Fitting a helical minibinder to an archaeal hydrolase

A protein surface that mixes oily side chains with charged ones poses a chemical problem. Covering the oily groups is favorable, but it can also strip water from neighboring charges, which then need new partners. The target here, a putative [LysW]-lysine/[LysW]-ornithine hydrolase from Euryarchaeota, presented such a surface to a 91-residue minibinder.

Target sequence: MKLLEEVNLLKEIIKIYSPSEKEKEVSDFLFNFLKNKKFNVEQDKEWNVISKIGSGSPFILLTSHMDTVSGELPFRIDGKKIYGRGACDAKSPLAALLSAFIRFKNKNFKGTLIFAGVTGEEAPNSRGTLELMKKVKADFIFLGEPGSADGITIGYKGRLLLKILFRGKASHSSSEEENPILKFIDFSNKVSTLHKGSNLFESLSYSPTSISAESDSNVMPSECTAIIDFRVPPGLTHENVLKEISELLDGEIELVEGVDGVITSKNNILVKTLVKAIRENGLSPKYKKKTGSSDMNLLVRLTENIVTYGPGDSSLDHTDMEYIDTDEYLKSIDILEAAISEIVGISSL

Starting binder: SKREEEDRQAEQILEMLEKLIRRAERDGETELARFLRRVRRDLAEAYENGEDYSNLTMQVKRLEELMDEVSKDFQRELVTFYLMFEYLVEM

Folding the sequences together gives this model.
Amino acid sequence: MKLLEEVNLLKEIIKIYSPSEKEKEVSDFLFNFLKNKKFNVEQDKEWNVISKIGSGSPFILLTSHMDTVSGELPFRIDGKKIYGRGACDAKSPLAALLSAFIRFKNKNFKGTLIFAGVTGEEAPNSRGTLELMKKVKADFIFLGEPGSADGITIGYKGRLLLKILFRGKASHSSSEEENPILKFIDFSNKVSTLHKGSNLFESLSYSPTSISAESDSNVMPSECTAIIDFRVPPGLTHENVLKEISELLDGEIELVEGVDGVITSKNNILVKTLVKAIRENGLSPKYKKKTGSSDMNLLVRLTENIVTYGPGDSSLDHTDMEYIDTDEYLKSIDILEAAISEIVGISSL
Amino acid sequence: SKREEEDRQAEQILEMLEKLIRRAERDGETELARFLRRVRRDLAEAYENGEDYSNLTMQVKRLEELMDEVSKDFQRELVTFYLMFEYLVEM
């Protein structure tokens, strides 16, 4: 695919506002884009866009999400920067993987390349990736997320997202009756110190993101509802943390989302291949471990040969200043092509 | 204002054109060099006379065609110019 087409692909998908649950337009664009280029392409019930080239082993999955967080941003161009919602997270990683995939159409290579643009990553439970996992086989996975062209993301913390209801009895505020707000406070004191490691990545994090309990000033509320985001280090399971939390709780739990942490060895072939490709493109590779989660936390179930890579400054994710540098984007495509070529036995030139 | 932003974009493009024209001449890309000189003239005129930049839309399409004829290294330099020029004429 020509360089100008690779840049125009990115520009066009950034222009399409696609928050979670509203991905149809960008999904249709990607489907038609691949169909017009004469690829075999599928659009499934979750609006994932899936295309394959080659045959047999190894199976190499190139996947990223097409949805963004809510909050449309004005599209604009300023020099080599393209501004818009999703320019960094994750439309440029998505477009970079798609561009690299297309570069292989007319090449002789061993194995099968699978491109998958998925939906719902920015929402709990990643509906697109869960549907994708029912129907693909993968020996190697490149997941697209922003991490800069020189960055290799090898790990993410897991997530335990809970909605907790504390019950009390509505009564006069001077009463000795149980207060559900005080139940939350007691719970918070007990759990906020659990499983602290030597750094943020190795620690269980505790983040109440919402709390609601209201009554008149002289009446205790009958209930308190909290939404709590735990980030689970690799080495603990979200299920075991949930059991421990349940034993400390005087309240009712709803599990909103649960995934385990993931870490890929620096000795993994995908990591080594990306290190080589980054150096061949004049950059110094950096390893990254993220305190959030991604589809890597789910996709690791298909194979442990998984890595996350993509252009973009991840500090811009979900901000009002989101942009992508087009030179970085184009370089990331070259790096991906070189890494994929090594895996499928084609010398990159 | 919108026009002030357009003019700022046009100034940046005109500066970039000086370098790109010299590169095209140095590389022996005679057709591209002639085209880029026409764009510089027409863009400078639109800038100076307050004319509508959308009048240059056909030159964006011609640029796409001419970019295919040069080395990939030169194409990478032209990408920023193309993005800014297309954006300006579509504003």
């Amino acid at each position: 695919m020509k360089l100008l087409e690779e840049v125009n692909l990115l520009k066009e998908i950034i222009k399409i506002y696609s928050p979670s649950e509203k991905e149809k337009e960008v999904s249709d664009f990607l489907f038609n884009f691949l169909k017009n280029k004469k690829f075999n392409v599928e659009q499934d019930k979750e609006w994932n866009v899936i295309s394959k080239i080659g045959s047999g082993s190894p199976f190499i999955l190139l996947t990223s999400h097409m949805d963004t967080v809510s909050g449309e941003l004005p599209f604009r161009i300023d020099g080599k920067k393209i501004y818009g919602r999703g320019a960094c997270d994750a439309k440029s990683p998505l477009a970079a993987l798609l561009s690299a995939f297309i570069r292989f159409k007319n090449k002789n290579f061993k194995g099968t390349l699978i491109f998958a643009g998925v939906t719902g990553e920015e929402a709990p439970n990643s509906r697109g990736t869960l549907e994708l996992m029912k129907k693909v086989k993968a020996d190697f996975i490149f997941l697209g997320e922003p991490g800069s062209a020189d960055g290799i993301t090898i790990g993410y913390k897991g997530r335990l997202l809970l909605k907790i209801l504390f019950r009390g009895k509505a009564s006069h505020s001077s009463s000795e009756e149980e207060n559900p707000i005080l139940k939350f406070i007691d719970f918070s004191n007990k759990v906020s110190t659990l499983h602290k490691g030597s750094n943020l990545f190795e620690s269980l994090s505790y983040s109440p993101t919402s709390i609601s309990a209201e009554s008149d000033s002289n009446v205790m509320p009958s209930e308190c509802t909290a939404i709590i985001d735990f980030r689970v280090p690799p080495g603990l399971t979200h299920e075991n943390v949930l059991k421990e939390i349940s034993e400390l709780l005087d309240g009712e739990i709803e599990l909103v989302e649960g995934v385990d942490g993931v870490i890929t060895s620096k000795n993994n072939i995908l990591v080594k291949t990306l290190v080589k490709a980054i150096r061949e493109n004049g950059l110094s590779p950096k390893y990254k471990k993220k305190t959030g989660s991604s589809d890597m936390n789910l996709l690791v179930r298909l194979t442990e040969n998984i890595v996350t890579y993509g252009p973009g400054d991840s500090s811009l994710d979900h901000t009002d200043m989101e942009y992508i540098d087009t030179d970085e984007y184009l370089k990331s495509i070259d790096i991906l092509e070189a890494a994929i070529s090594e895996i499928v036995g084609i010398s990159s030139l | 204002s919108k026009r002030e932003e357009e003019d700022r974009q046009a100034e940046q493009i005109l500066e970039m054109l000086e370098k790109l024209i010299r590169r095209a001449e140095r590389d022996g890309e005679t057709e591209l060099a002639r085209f880029l000189r026409r764009v510089r003239r027409d863009l400078a005129e639109a800038y100076e006379n307050g004319e509508d930049y959308s009048n240059l839309t056909m030159q964006v399409k011609r640029l796409e065609e001419l970019m295919d004829e040069v080395s990939k290294d030169f194409q990478r330099e032209l990408v920023t110019f193309y993005l800014m020029f297309e954006y300006l004429v579509e504003m």

All structures and binding outcomes described here were computed, not measured.

The starting binder relied mainly on its fourth helix. There, R76, V79, Y82 and L83 covered the target's L3, L4 and V7, while R76 and E86 formed salt bridges with target D334 and K11. Binder Y87 lay against target F75, R76 and I77. The third helix met target K2 and L4, and Q9 in the first helix hydrogen-bonded to the backbone of target I77. Each variant was made from, and compared with, the best binder so far, called the working design. Mutations always refer to the binder.

In the M67Y/D68E/Y87R variant, predicted recognition of the target was far poorer. In the third helix, M67 had rested on target L4 and D68 had paired with target K2. Both grew larger, while Y87 traded its ring for a flexible, charged chain. No reliable bound structure emerged, so the loss could not be traced to a particular contact.

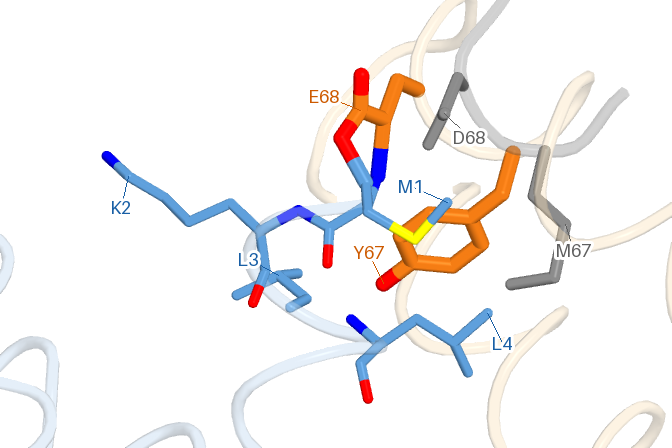
M67Y and D68E near target M1, K2, L3 and L4, with old side chains in gray, new ones in orange and target residues in blue. Only one of the repeated predictions is pictured each time, with dashes for its possible hydrogen bonds; the description keeps to bonds found in a majority of the models.

In silico, the K72F/Y82F/Y87M variant's affinity fell far below that of the working design. Along the fourth helix, K72 had only grazed target L3, Y82 had covered target L4, and Y87 had lain across target F75 through I77. The new side chains could not be placed with confidence, although losing the ring at 87 was a plausible cause.

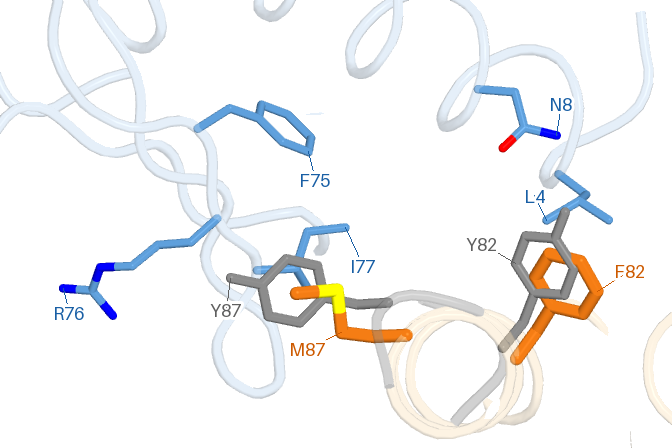
Y87M and Y82F with target L4, N8, F75, R76 and I77.

For K72Y/R76K/L83V, the computed verdict was a more stable complex. Where lysine had made little contact, Y72 settled against target L3 and D334 and hydrogen-bonded to target R103 and D334. Binder K76 kept the arginine's contact with L3 and its salt bridge to D334, without the close approach to positively charged R103. The smaller V83 still touched target V7 but exchanged T326 for I77.

Elsewhere, binder Q12 gained a hydrogen bond to the backbone of target G79 and binder V79 reached target L3 and L4, while packing between binder T80 and target G79, and between binder Y87 and target F75, was lost. Tyrosine's ring and hydroxyl seemed well matched to a partly oily, partly charged spot, but no single mutation could be credited. All three entered the working design.

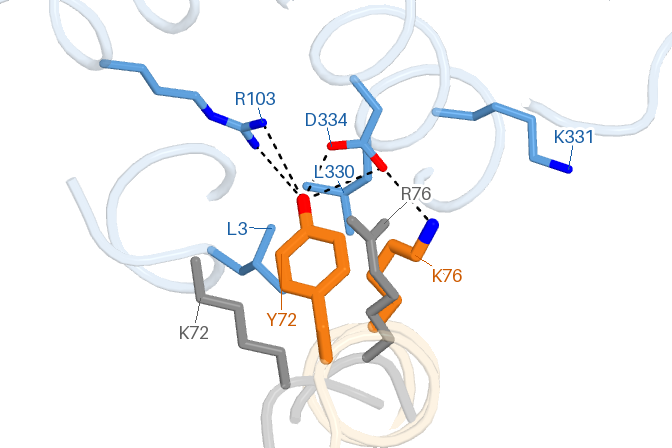
R76K and K72Y among target L3, R103, L330, K331 and D334.

D68G/K76E/Y82F was expected to weaken binding. Glycine gave up the salt bridge to target K2, and E76 put a negative charge beside target D334, where there had been attraction. F82 still covered target L4. New contacts with target M1 apparently did not make up for the lost charge pairs.

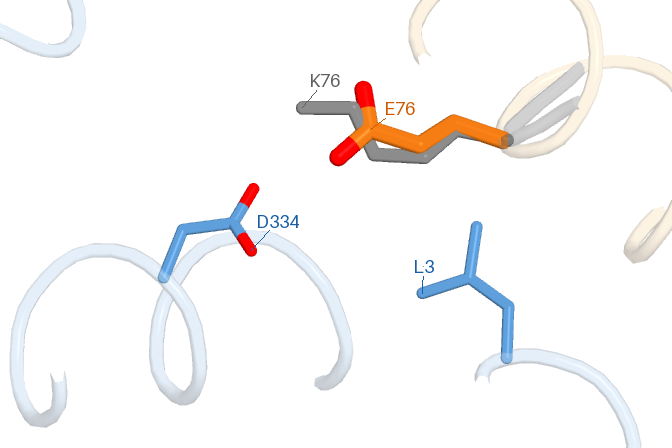
K76E beside target L3 and D334.

With Q75E/V79Y, modelled recognition was much poorer. Binder Q75 had only brushed target L3, but V79 had nestled among target L3, L4 and V7. Tyrosine may have been too bulky for that space, though there was no dependable bound arrangement to confirm it.

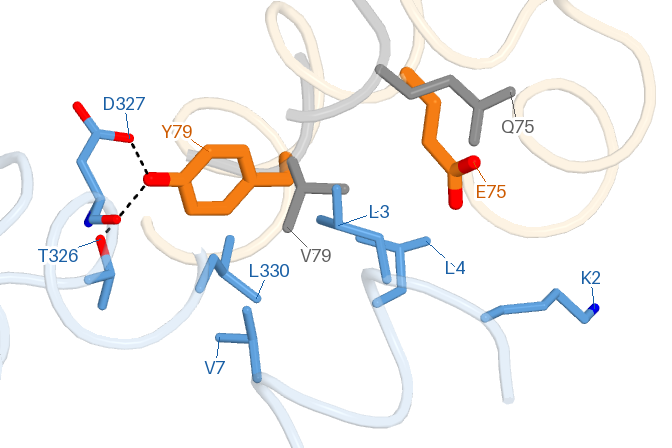
V79Y and Q75E with target K2, L3, L4, V7, T326, D327 and L330.

The computed affinity of E64D/Y82L/Y87K declined sharply. In the third helix, D64 traded packing on target L4 for a salt bridge with target K2, while L82 stayed against L4. K87 scarcely reached target I77, whereas tyrosine had covered both that residue and its neighbor R76. Binder Q9 and Q12 also lost their hydrogen bonds to the target backbone, suggesting that this side of the interface had loosened.

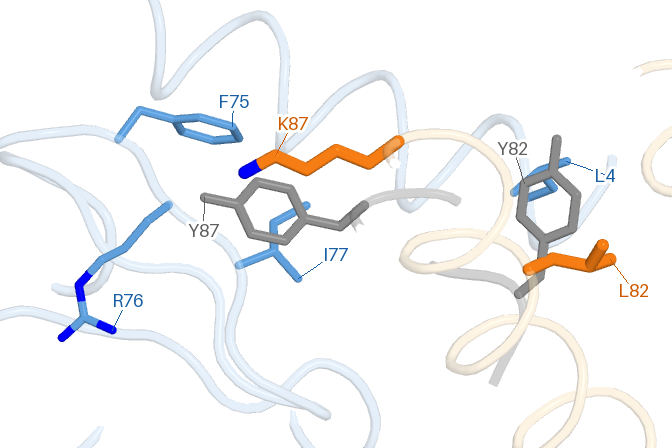
Y87K and Y82L near target L4, F75, R76 and I77.

Y72E/Q75E was predicted to be strongly destabilizing for binding. Glutamate at 72 removed tyrosine's packing and hydrogen bonds and sat close to target D334, probably repelling it. E75 did rest against target L3, but binder Q12 lost its bond to target G79, and binder V83 lost contact with target V7.

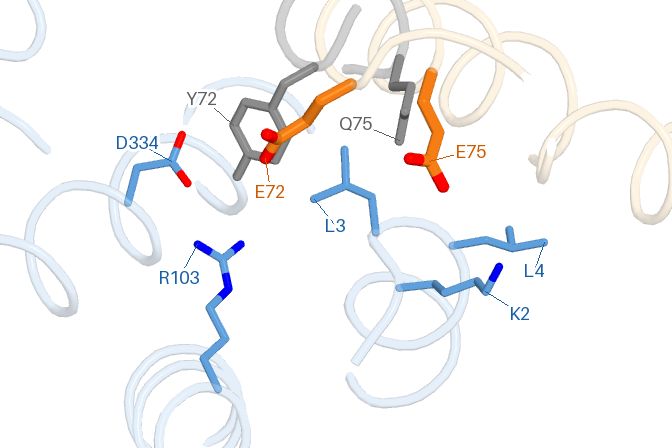
Y72E and Q75E with target K2, L3, L4, R103 and D334.

K76F/V79Y/Y87L was expected to weaken binding greatly. It removed the charge that paired with target D334, enlarged the valine facing target L3, L4 and V7, and took the ring off target R76 and I77. Any of these could have mattered, and the binder's position was too uncertain to separate them.

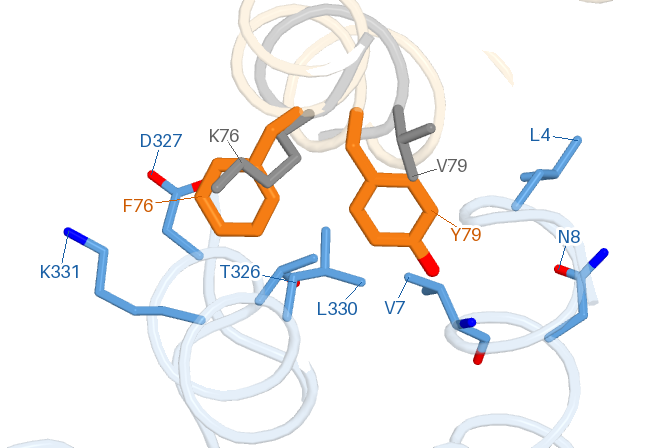
V79Y and K76F, with the variant overlaid on the earlier design's pose, near target L4, V7, N8, T326, D327, L330 and K331.

In the D68E/Q75L/V83I variant, predicted recognition was poorer. E68 kept its charge yet lost the salt bridge to target K2, suggesting that side-chain length mattered too. L75 gained packing against target L3. I83 kept target V7 but touched T326 instead of I77, as the original leucine had.

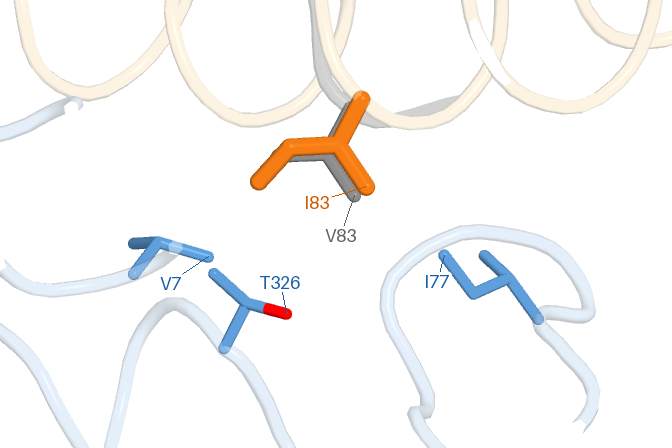
V83I among target V7, I77 and T326.

In silico, the affinity of Y72F/M84F declined relative to the working design. F72 remained on target L3, but without a hydroxyl it made no hydrogen bonds to target R103 and D334. F84 extended methionine's contact with target G79 to I77 and D78, while binder Q9 and Q12 lost their bonds to that same stretch of backbone. The missing hydroxyl, crowding by the new ring, or both could have been responsible.

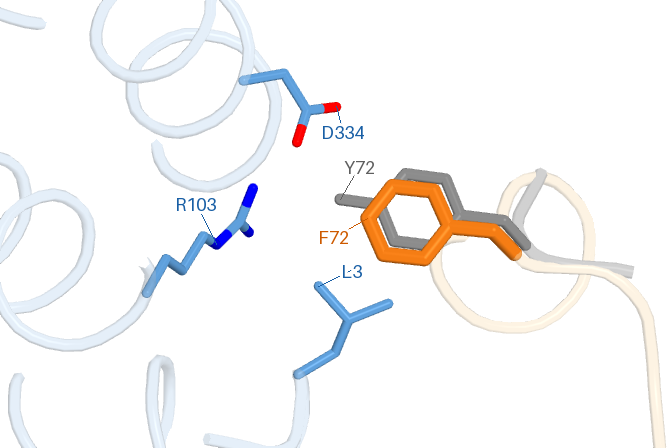
Y72F beside target L3, R103 and D334.

For D68E/Y72V/M84K, the computed verdict was a far less stable complex. The mutations lengthened the partner of target K2, removed the tyrosine spanning target L3, R103 and D334, and put a charge where methionine had met target G79. No trustworthy pose was available to show which mattered most.

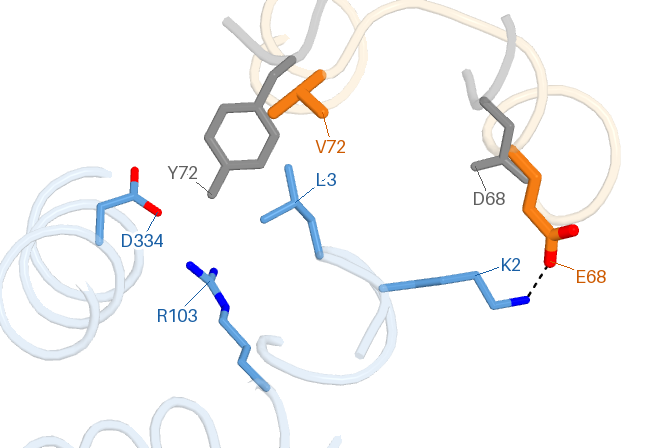
Y72V and D68E with target K2, L3, R103 and D334.

M67I/T80V was expected to improve binding. In the fourth helix, T80 had leaned on target K80 and hydrogen-bonded to target D327. Valine, similar in shape but nonpolar, gave up that bond, kept K80 and added packing against target T326. I67 made less contact with target L4 than methionine had. The gain may have come from easier burial of a methyl than a hydroxyl at 80, but neither mutation was tested alone. Both were carried into the working design.

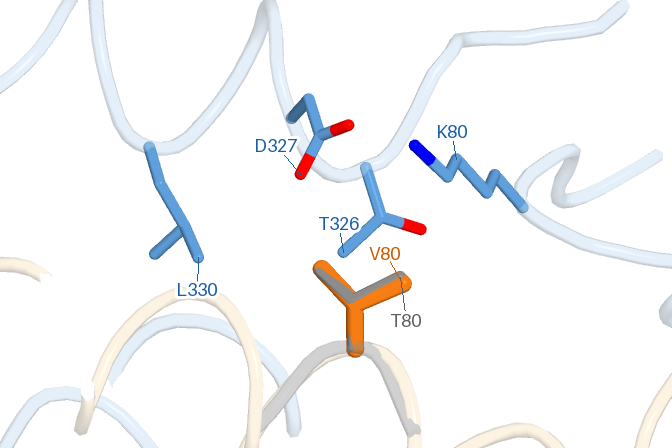
T80V near target K80, T326, D327 and L330.

With E64W/K76V, modelled recognition was poorer. W64 covered target M1 as well as L4, but V76 lost the salt bridge to target D334 and only skimmed L3 and L330. Binder Q9 also shifted its backbone bond from target I77 to G79, and binder D68 lost packing against target K2. The added aromatic surface apparently could not offset these changes.

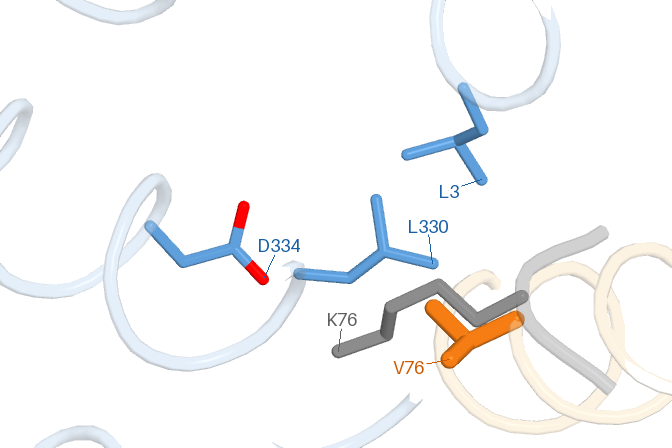
K76V with target L3, L330 and D334.

The computed affinity of T30P/Y47L was about on par with the working design, which was retained. Both positions lay in the second helix and had no lasting target contact before or after, which probably explained the result. A new contact between binder V79 and target L330 brought no clear benefit.

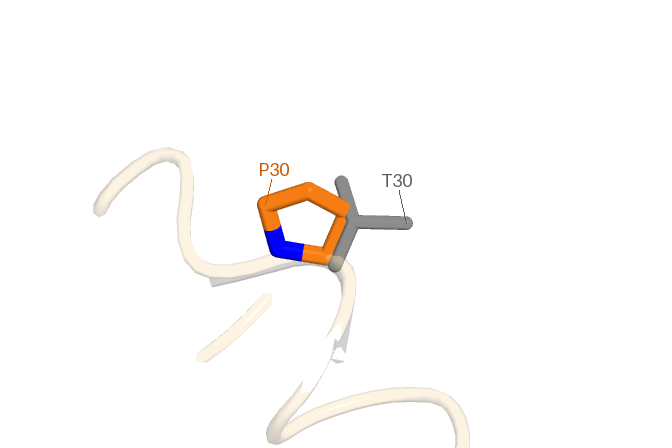
T30P, with no target residue close enough to be drawn.

E86M/Y87H was predicted to destabilize binding severely. M86 lost the salt bridge to target K11 and found no steady replacement. H87 touched target I77 and hydrogen-bonded to its backbone, but no longer covered target R76. The new bond seemed a poor exchange for a charge pair and the larger ring.

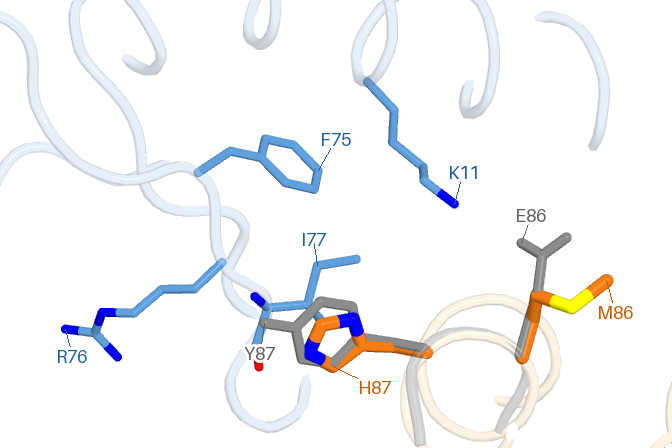
Y87H and E86M near target K11, F75, R76 and I77.

The best design overall carried M67I/K72Y/R76K/T80V/L83V. It was predicted to bind far better than the starting binder, with a confidently modelled interface.

Final binder: SKREEEDRQAEQILEMLEKLIRRAERDGETELARFLRRVRRDLAEAYENGEDYSNLTMQVKRLEELIDEVSYDFQKELVVFYVMFEYLVEM

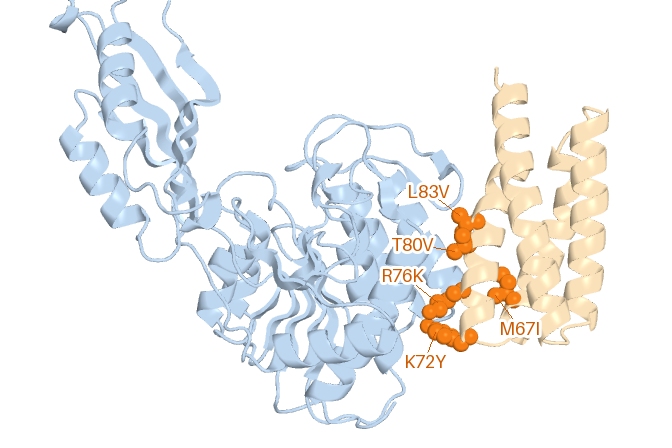
The final complex, with the target in pale blue, the binder in pale orange and side chains that differ from the start as orange spheres.

For this target, the predictions favored a fourth helix with compact nonpolar side chains at its center. Valines at binder positions 79, 80 and 83 together covered target L3, L4, V7, I77, K80 and T326. Tyrosines flanked them, with Y72 hydrogen-bonding to target R103 and D334 and Y87 lying on the strand at target R76 and I77. Around these, binder D68, K76 and E86 complemented the charges of target K2, D334 and K11, while binder Q9 and Q12 held the target backbone.

Because mutations always came in groups, the warnings remained inferences. The predictions disfavored acidic residues at binder positions 72 and 76, a bulky ring at 79, every replacement tried for Y87, and extra nonpolar contact gained at the expense of a salt bridge.